Q: The target is an antitoxin SocA-like Panacea domain-containing protein from an Armatimonadota bacterium, and the binder is a 66-residue helical minibinder. What chemical problem does this site pose?
Target sequence: MDRLQKITVLTRLVERLKAHESWCGETHIQKATLFLQELFEVPTDFEFILYKHGPFSFDLRDELVAMRADMVLEMFPTDPYGSSWRITENATRIQSFHKQTLAKYGEAIEFVARKTGGKNVGELERLATALWVTRREKKFSTDEERAERIHQLKPHVSVEAALGALAQLQEIERDARCLSATGSSSVG
Starting binder sequence: SERRRRRAIRAALRKAKKNKEVQDILFVAYLENEDYDEVYEKKKGEFTEEQKKIYREAIEEAKKYQ

Predicted starting complex, target first:
């Protein structure tokens, strides 16, 4: 996926997160993009690592900063809640040349925006950490093992809350499989 | 400089405000760091005469910042 295609996907994601009443801070965009890549194999190719607040991508952060500098996104710094992002009119200019990209990934973007948009930062951190442990840490194979690992990574998250996040993740994964099975969205 | 480039594209987009397609082409050229005259030569066959005029006026405006 070239850079303009990535911008098209990211700007549509920001748009749809806002439509689902997301604060649309960096945490929301980071975690939603992780879900796009893991659930739907959207080839945005941002590299995620475990960081202070769960999975995080520095090259995605760099792209957000670059898009702001290029007047594609606006960012409003807000204390104490952090920055909130929105698209500009320039995002629509890029999107107008990428209707095939929007047709290909639009349903995946809508799904992820709907599932993540109404969640607060703590909920998203737990869900994204659950996704990471499930998909990237293959030595854990039961919910109990994964919940304990989530608690290790985030000591303020009880094992019970971690089990809850894993259950929510499993529901999201089932719904994503159903969406793909009905012939919508394709792998790039 | 990047500051001058940003000022130039903002001025070009204001000049082309009557034509969305010309604005879209200009902004994509800006993002790709392309020469606006070279983009014109590639795209002019797809432009109406009015779009050719708007585009040329917009890039002349942009050149004032270089």
């Amino acid at each position: 996926m070239d850079r303009l295609q990535k911008i098209t996907v990211l700007t549509r994601l920001v748009e749809r997160l806002k439509a689902h009443e997301s604060w649309c801070g960096e945490t929301h965009i980071q975690k939603a993009t992780l879900f796009l890549q893991e659930l739907f194999e959207v080839p945005t190719d941002f590299e995620f690592i475990l960081y202070k607040h769960g999975p995080f991508s520095f090259d995605l952060r760099d792209e957000l900063v670059a898009m702001r500098a290029d007047m594609v996104l606006e960012m409003f710094p807000t204390d104490p809640y952090g920055s909130s992002w929105r698209i500009t009119e320039n995002a629509t200019r890029i999107q107008s040349f990428h209707k095939q990209t929007l047709a290909k990934y639009g349903e995946a973007i809508e799904f992820v925006a709907r599932k993540t948009g109404g969640k607060n930062v703590g909920e998203l951190e737990r869900l994204a950490t659950a996704l990471w442990v499930t998909r990237r840490e293959k030595k854990f194979s039961t919910d109990e093992e994964r919940a304990e690992r989530i608690h290790q990574l985030k000591p303020h998250v009880s094992v019970e809350a971690a089990l809850g996040a894993l259950a929510q993740l499993q529901e999201i994964e089932r719904d994503a499989r159903c969406l793909s099975a009905t012939g919508s969205s394709s792998v790039g | 400089s990047e500051r001058r480039r940003r000022r130039a594209i903002r001025a070009a987009l204001r000049k082309a405000k009557k034509n969305k397609e010309v604005q879209d082409i200009l902004f994509v050229a800006y993002l790709e760091n392309e020469d606006y005259d070279e983009v014109y030569e590639k795209k002019k066959g797809e432009f109406t005469e009015e779009q050719k005029k708007i585009y040329r006026e917009a890039i002349e405006e942009a050149k004032k910042y270089q």

A: The site mixes greasy and charged surface. The target's L4, I7, I94 and F97 lie on helices, with M71 and V72 on a neighboring loop. Among them sit charged or polar target residues: R3, D70, N90 and R93. A binder has to cover the greasy patches without stranding the charges. The starting design, which is the first reference, does this with two helices: helix 1 reaches M71, and helix 2 covers much of the rest. Every structure and every binding effect discussed here is computed; none is measured.

Q: Take helix 2 first. What does a swap of I to L at position 25 do?

A: It is computed to be neutral, with binding about the same, so the reference stays as it is. The binder's I25 rests against the target's F97, and L25 does likewise. Both side chains are greasy and equal in size, which probably explains why the exchange costs nothing.

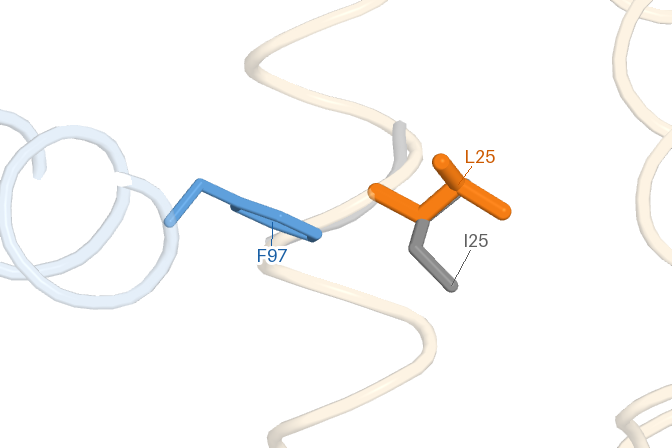
The I to L swap at binder position 25, with the old side chain in gray, the new one in orange and the target's F97 in blue. Throughout, dashed lines are the polar contacts of just the one model drawn; the text follows the consensus of the predictions, so the two can differ.

Q: Next is F to Y at position 27, also on helix 2. The ring stays and a hydroxyl is added.

A: This swap is predicted to be strongly harmful, and the reference is kept. In the reference, F27 lies against the target's V72, N90, R93 and I94. With Y27 the model no longer settles on a trustworthy arrangement, so no new contacts can be read. The added polarity may sit poorly beside V72 and I94.

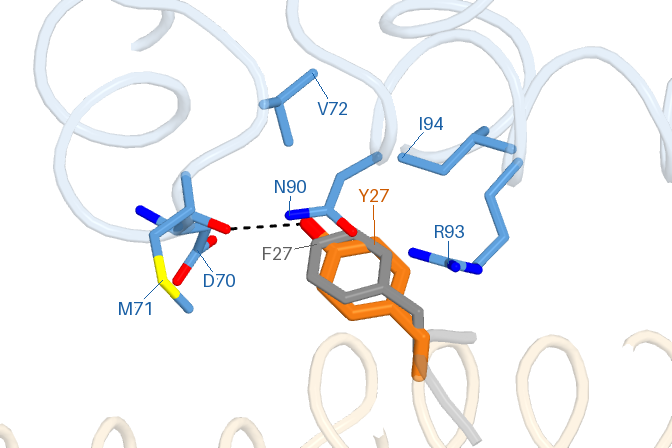
The F to Y swap at binder position 27, with target residues D70, M71, V72, N90, R93 and I94.

Q: What about two swaps together, I to V at position 25 and F to T at position 27?

A: Predicted binding is far weaker, and the design is not carried forward. I25 had touched the target's F97, while F27 had covered V72, N90, R93 and I94. The variant has no dependable placement, so neither new side chain can be assigned a contact. T27 is smaller than F27, more polar and without a ring, which plausibly hurts, but the pair was tried together and the blame can't be divided.

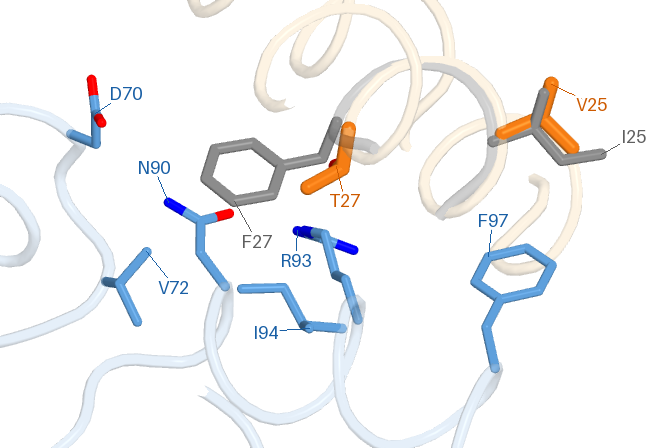
The I to V swap at position 25 and the F to T swap at position 27, laid onto the earlier design's pose, with target residues D70, V72, N90, R93, I94 and F97.

Q: Further along helix 2, E becomes V at position 32. A charge is traded for a greasy side chain.

A: The predicted effect is strongly negative, and the reference is unchanged. E32 lies against the target's L4; for V32 the model offers no reliable position. The contacts don't explain this result. A greasy side chain might seem a natural partner for L4, so a simple matching of greasy with greasy fails as a guide here.

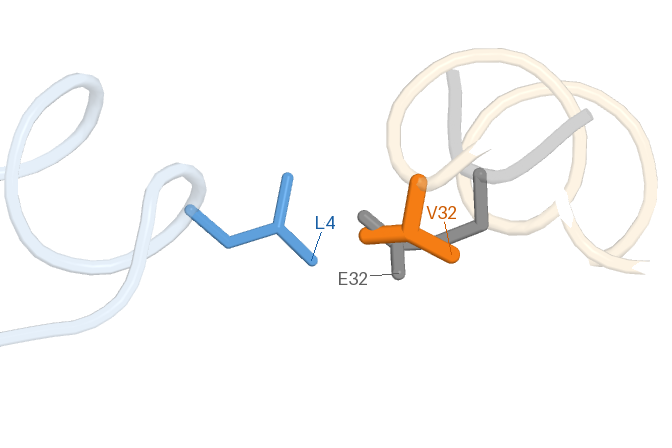
The E to V swap at binder position 32, with the target's L4.

Q: Now helix 1: R to E at position 10, a full reversal of charge.

A: This swap is computed to be favorable, by a clear margin, and the design becomes the new reference. Yet the listed contact is the same before and after: R10 lies against the target's M71, and so does E10. The gain therefore isn't explained by the contacts. What can be said is that this position, as modelled, does not need a positive charge.

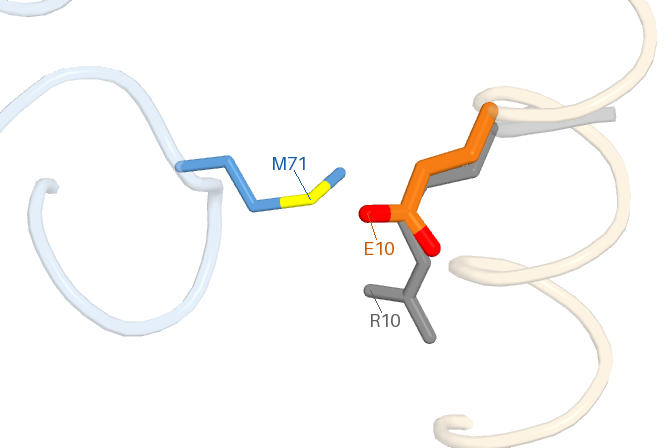
The R to E swap at binder position 10, with the target's M71.

Q: With E10 in place, helix 2 takes two swaps at once: F to Y at position 27 and Y to F at position 30. One hydroxyl arrives and another leaves.

A: The pair is predicted to diminish binding severely, so the reference holds. F27 had covered V72, N90, R93 and I94 on the target, and Y30 had rested on M71. Neither new side chain is placed with confidence. F to Y at position 27 was already strongly harmful alone, in the earlier reference, so it may account for the loss here. What Y to F at position 30 does by itself remains unknown.

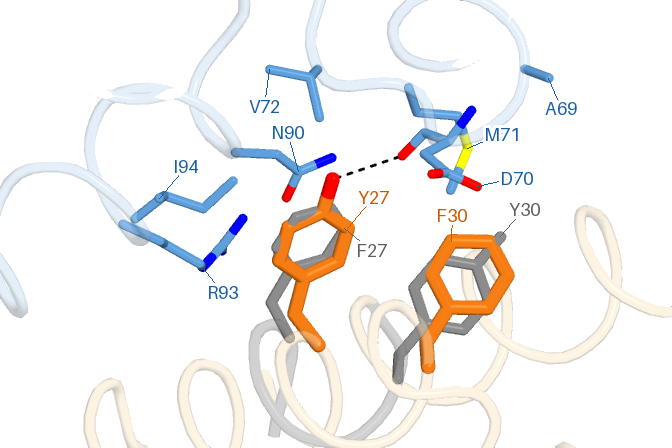
The F to Y swap at position 27 and the Y to F swap at position 30, with target residues A69, D70, M71, V72, N90, R93 and I94.

Q: Back on helix 1, R becomes Y at position 6 and A becomes H at position 11.

A: Together they are computed to be highly unfavorable, and the reference remains. R6 had lain along the target's M71, whereas A11 had no steady contact with the target. The variant yields no pose worth reading. Losing the positive charge at position 6 may matter, and so may the bulkier H11; this design can't tell the two apart.

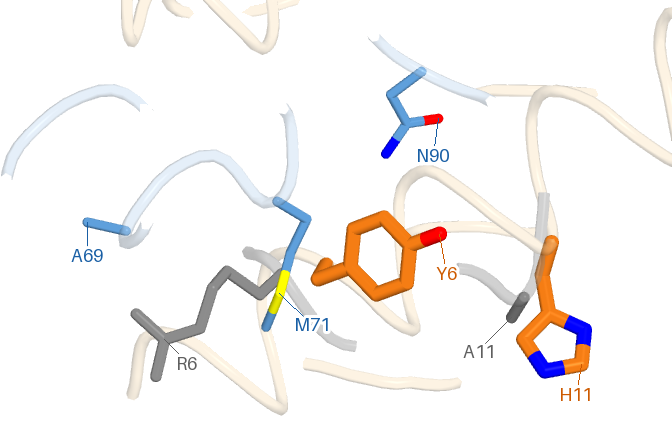
The R to Y swap at position 6 and the A to H swap at position 11, with target residues A69, M71 and N90.

Q: Near the start of helix 1, E becomes R at position 2. Does a charge reversal matter this far out?

A: Predicted binding is clearly stronger, and this design becomes the reference. E2 had no steady contact with the target; R2 makes only a light one, with A69 and D70. D70 is negatively charged, so replacing a negative side chain with a positive one nearby likely eases repulsion and adds some attraction.

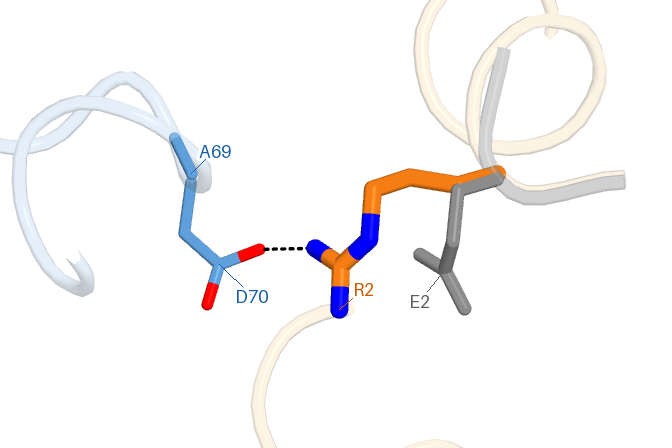
The E to R swap at binder position 2, with target residues A69 and D70.

Q: Position 27 comes up again, this time F to H.

A: It is predicted to be strongly harmful, and the reference stands. F27 still covers the target's V72, N90, R93 and I94 in the reference, while H27 has no dependable placement. Histidine keeps an aromatic ring, but a smaller and more polar one, which probably suits V72 and I94 less well.

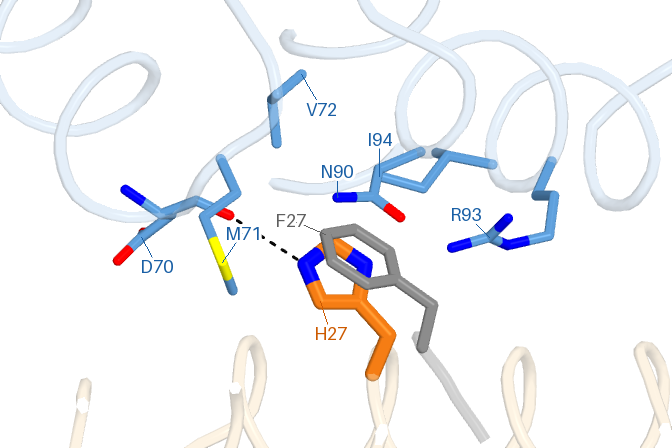
The F to H swap at binder position 27, with target residues D70, M71, V72, N90, R93 and I94.

Q: And F to Y at position 27 once more, now that the reference carries R2 and E10?

A: The swap is again computed to be very unfavorable, so nothing is carried forward. F27's neighbors on the target are the same as before, V72, N90, R93 and I94, and Y27 again leaves the model without a convincing pose. The changes at positions 2 and 10 do not make the extra hydroxyl tolerable.

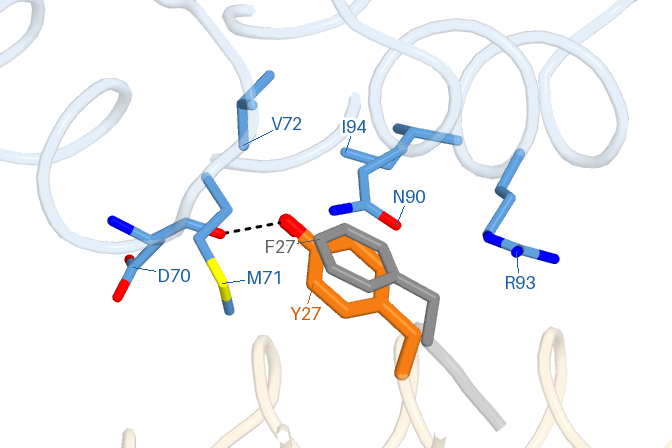
The F to Y swap at binder position 27 in the updated reference, with target residues D70, M71, V72, N90, R93 and I94.

Q: On helix 1, L becomes W at position 13, a much larger greasy side chain.

A: The predicted effect is strongly negative, and the reference is retained. L13 makes only slight contact with the target's N90 and R93. The model can't place W13 reliably. A likely reason is size: a position that touches the target so lightly may have little room for a large ring system.

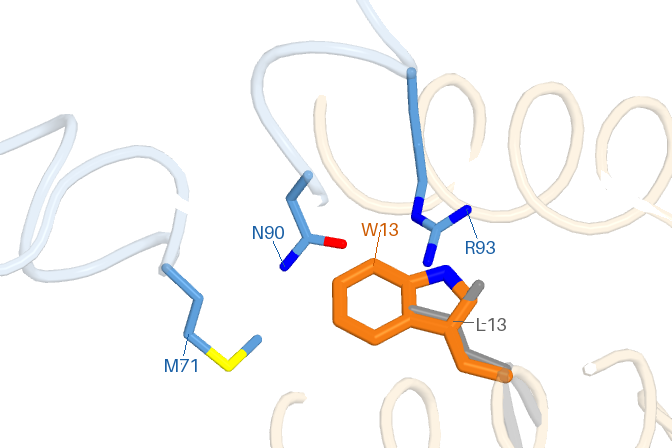
The L to W swap at binder position 13, laid onto the earlier design's pose, with target residues M71, N90 and R93.

Q: Two swaps again, one on each helix: R to K at position 6 and D to H at position 24.

A: Together they are predicted to boost binding plainly, and the design becomes the reference. K6 keeps R6's contact with the target's M71 and adds a hydrogen bond to the backbone of A69. D24 gives up a salt bridge with R93 and a hydrogen bond to S96; H24 instead lies against I94 and F97. Elsewhere, E21 gains contact with F97 and V28 with L4, while Q23 loses its hydrogen bond to R93, I25 its contact with F97, and F27 its contact with R93. The gain may reflect better cover of the greasy surface, but neither swap can claim it alone.

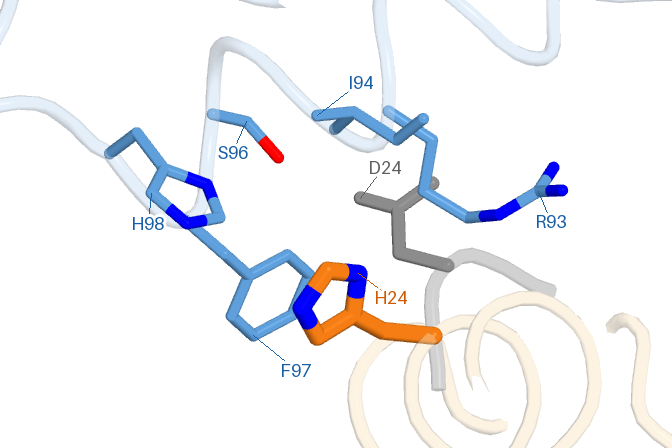
The D to H swap at binder position 24, with target residues R93, I94, S96, F97 and H98.

Q: Position 13 returns, with L to R.

A: This one is computed to be highly unfavorable, and the reference is kept. L13 touches the target's N90 and R93 only lightly. R13 gains a hydrogen bond to N90, and L31's backbone gains one to the target's R3, but R13 also brings a positive charge close to R93, and Q23 loses its contact with R93. Repulsion between like charges probably outweighs the new bonds.

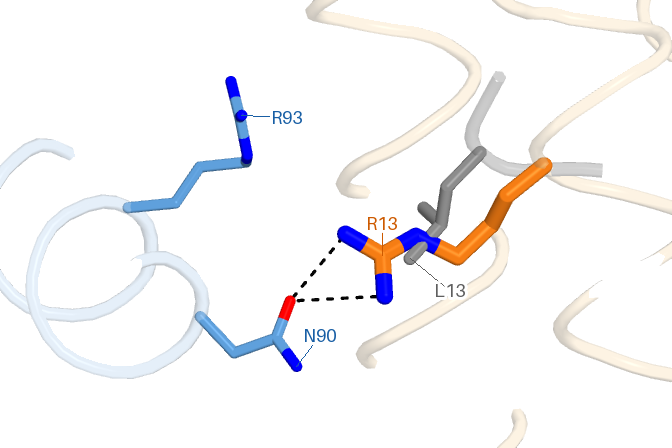
The L to R swap at binder position 13, with target residues N90 and R93.

Q: What if K becomes W at position 6?

A: Predicted binding is far weaker, so K6 stays. K6 bonds to the backbone of the target's A69 and lies against M71; W6 has no steady contact with the target at all. Y30 also loses its contact with M71. R2 gains a salt bridge with D70, yet that doesn't rescue the design. W6 lacks lysine's charge and can't replace its bond to A69.

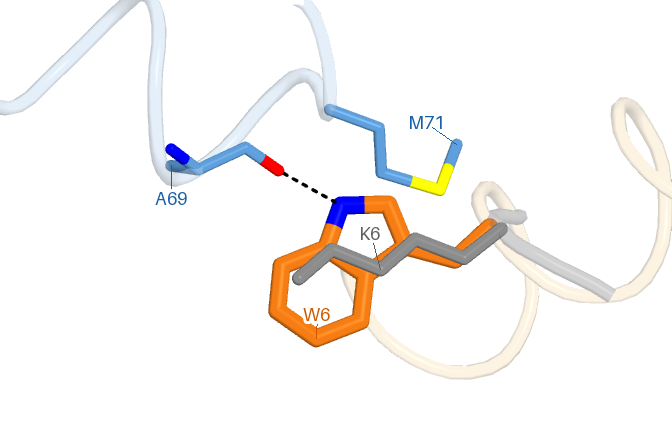
The K to W swap at binder position 6, with target residues A69 and M71.

Q: One more pair: E to L at position 10 and L to E at position 31.

A: The pair is predicted to be strongly harmful and is not adopted. In the reference, E10 rests on the target's M71 and L31 on D70. Neither replacement has a trustworthy position. E31 would put a negative charge near the negative D70, a plausible source of trouble, but the share due to L10 is unknown.

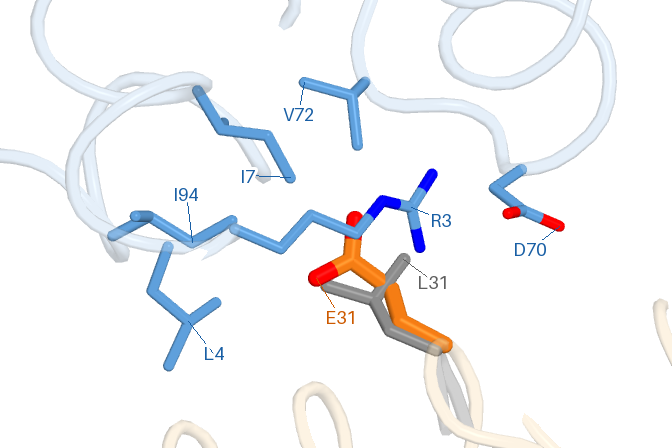
The L to E swap at binder position 31, laid onto the earlier design's pose, with target residues R3, L4, I7, D70, V72 and I94.

Q: Which design is the best overall, then?

A: It is the one that brought in K6 and H24, on top of E10 and R2. Its predicted binding is far stronger than that of the starting design, and its modelled interface is confident.
Final binder sequence: SRRRRKRAIEAALRKAKKNKEVQHILFVAYLENEDYDEVYEKKKGEFTEEQKKIYREAIEEAKKYQ

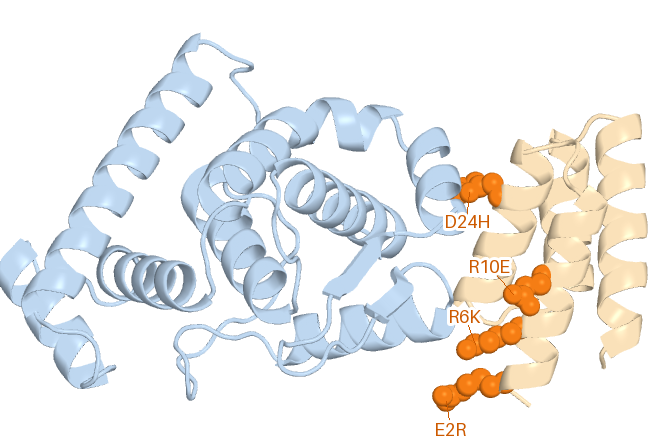
The whole final complex, with the target in pale blue, the binder in pale orange and the side chains that differ from the start as orange spheres.

Q: What does this target want from a binder?

A: The predictions favor a greasy, unmodified F at position 27, set against the target's V72, N90 and I94. Y and H each fail there alone, and T fails alongside a second swap, so polar replacements are best avoided. At position 6 they favor a long, positively charged side chain: K6 reaches both A69 and M71, W is strongly harmful, and Y fares badly in a pair. Position 13 is best left as L, since both the larger W and the charged R are predicted to hurt.

Charge needs care near the target's D70 and R93. A positive side chain at position 2 is expected to help near D70, while one at position 13 is expected to clash with R93. E is favored over R at position 10 and over V at position 32, though the contacts explain neither. At position 25, I and L serve equally well. H24 covers I94 and F97 in the best design, but its own contribution is untested, because it arrived with K6. Y30 and L31, which meet D70 in the final model, are sensible to keep, with the caution that their replacements were tried only in pairs.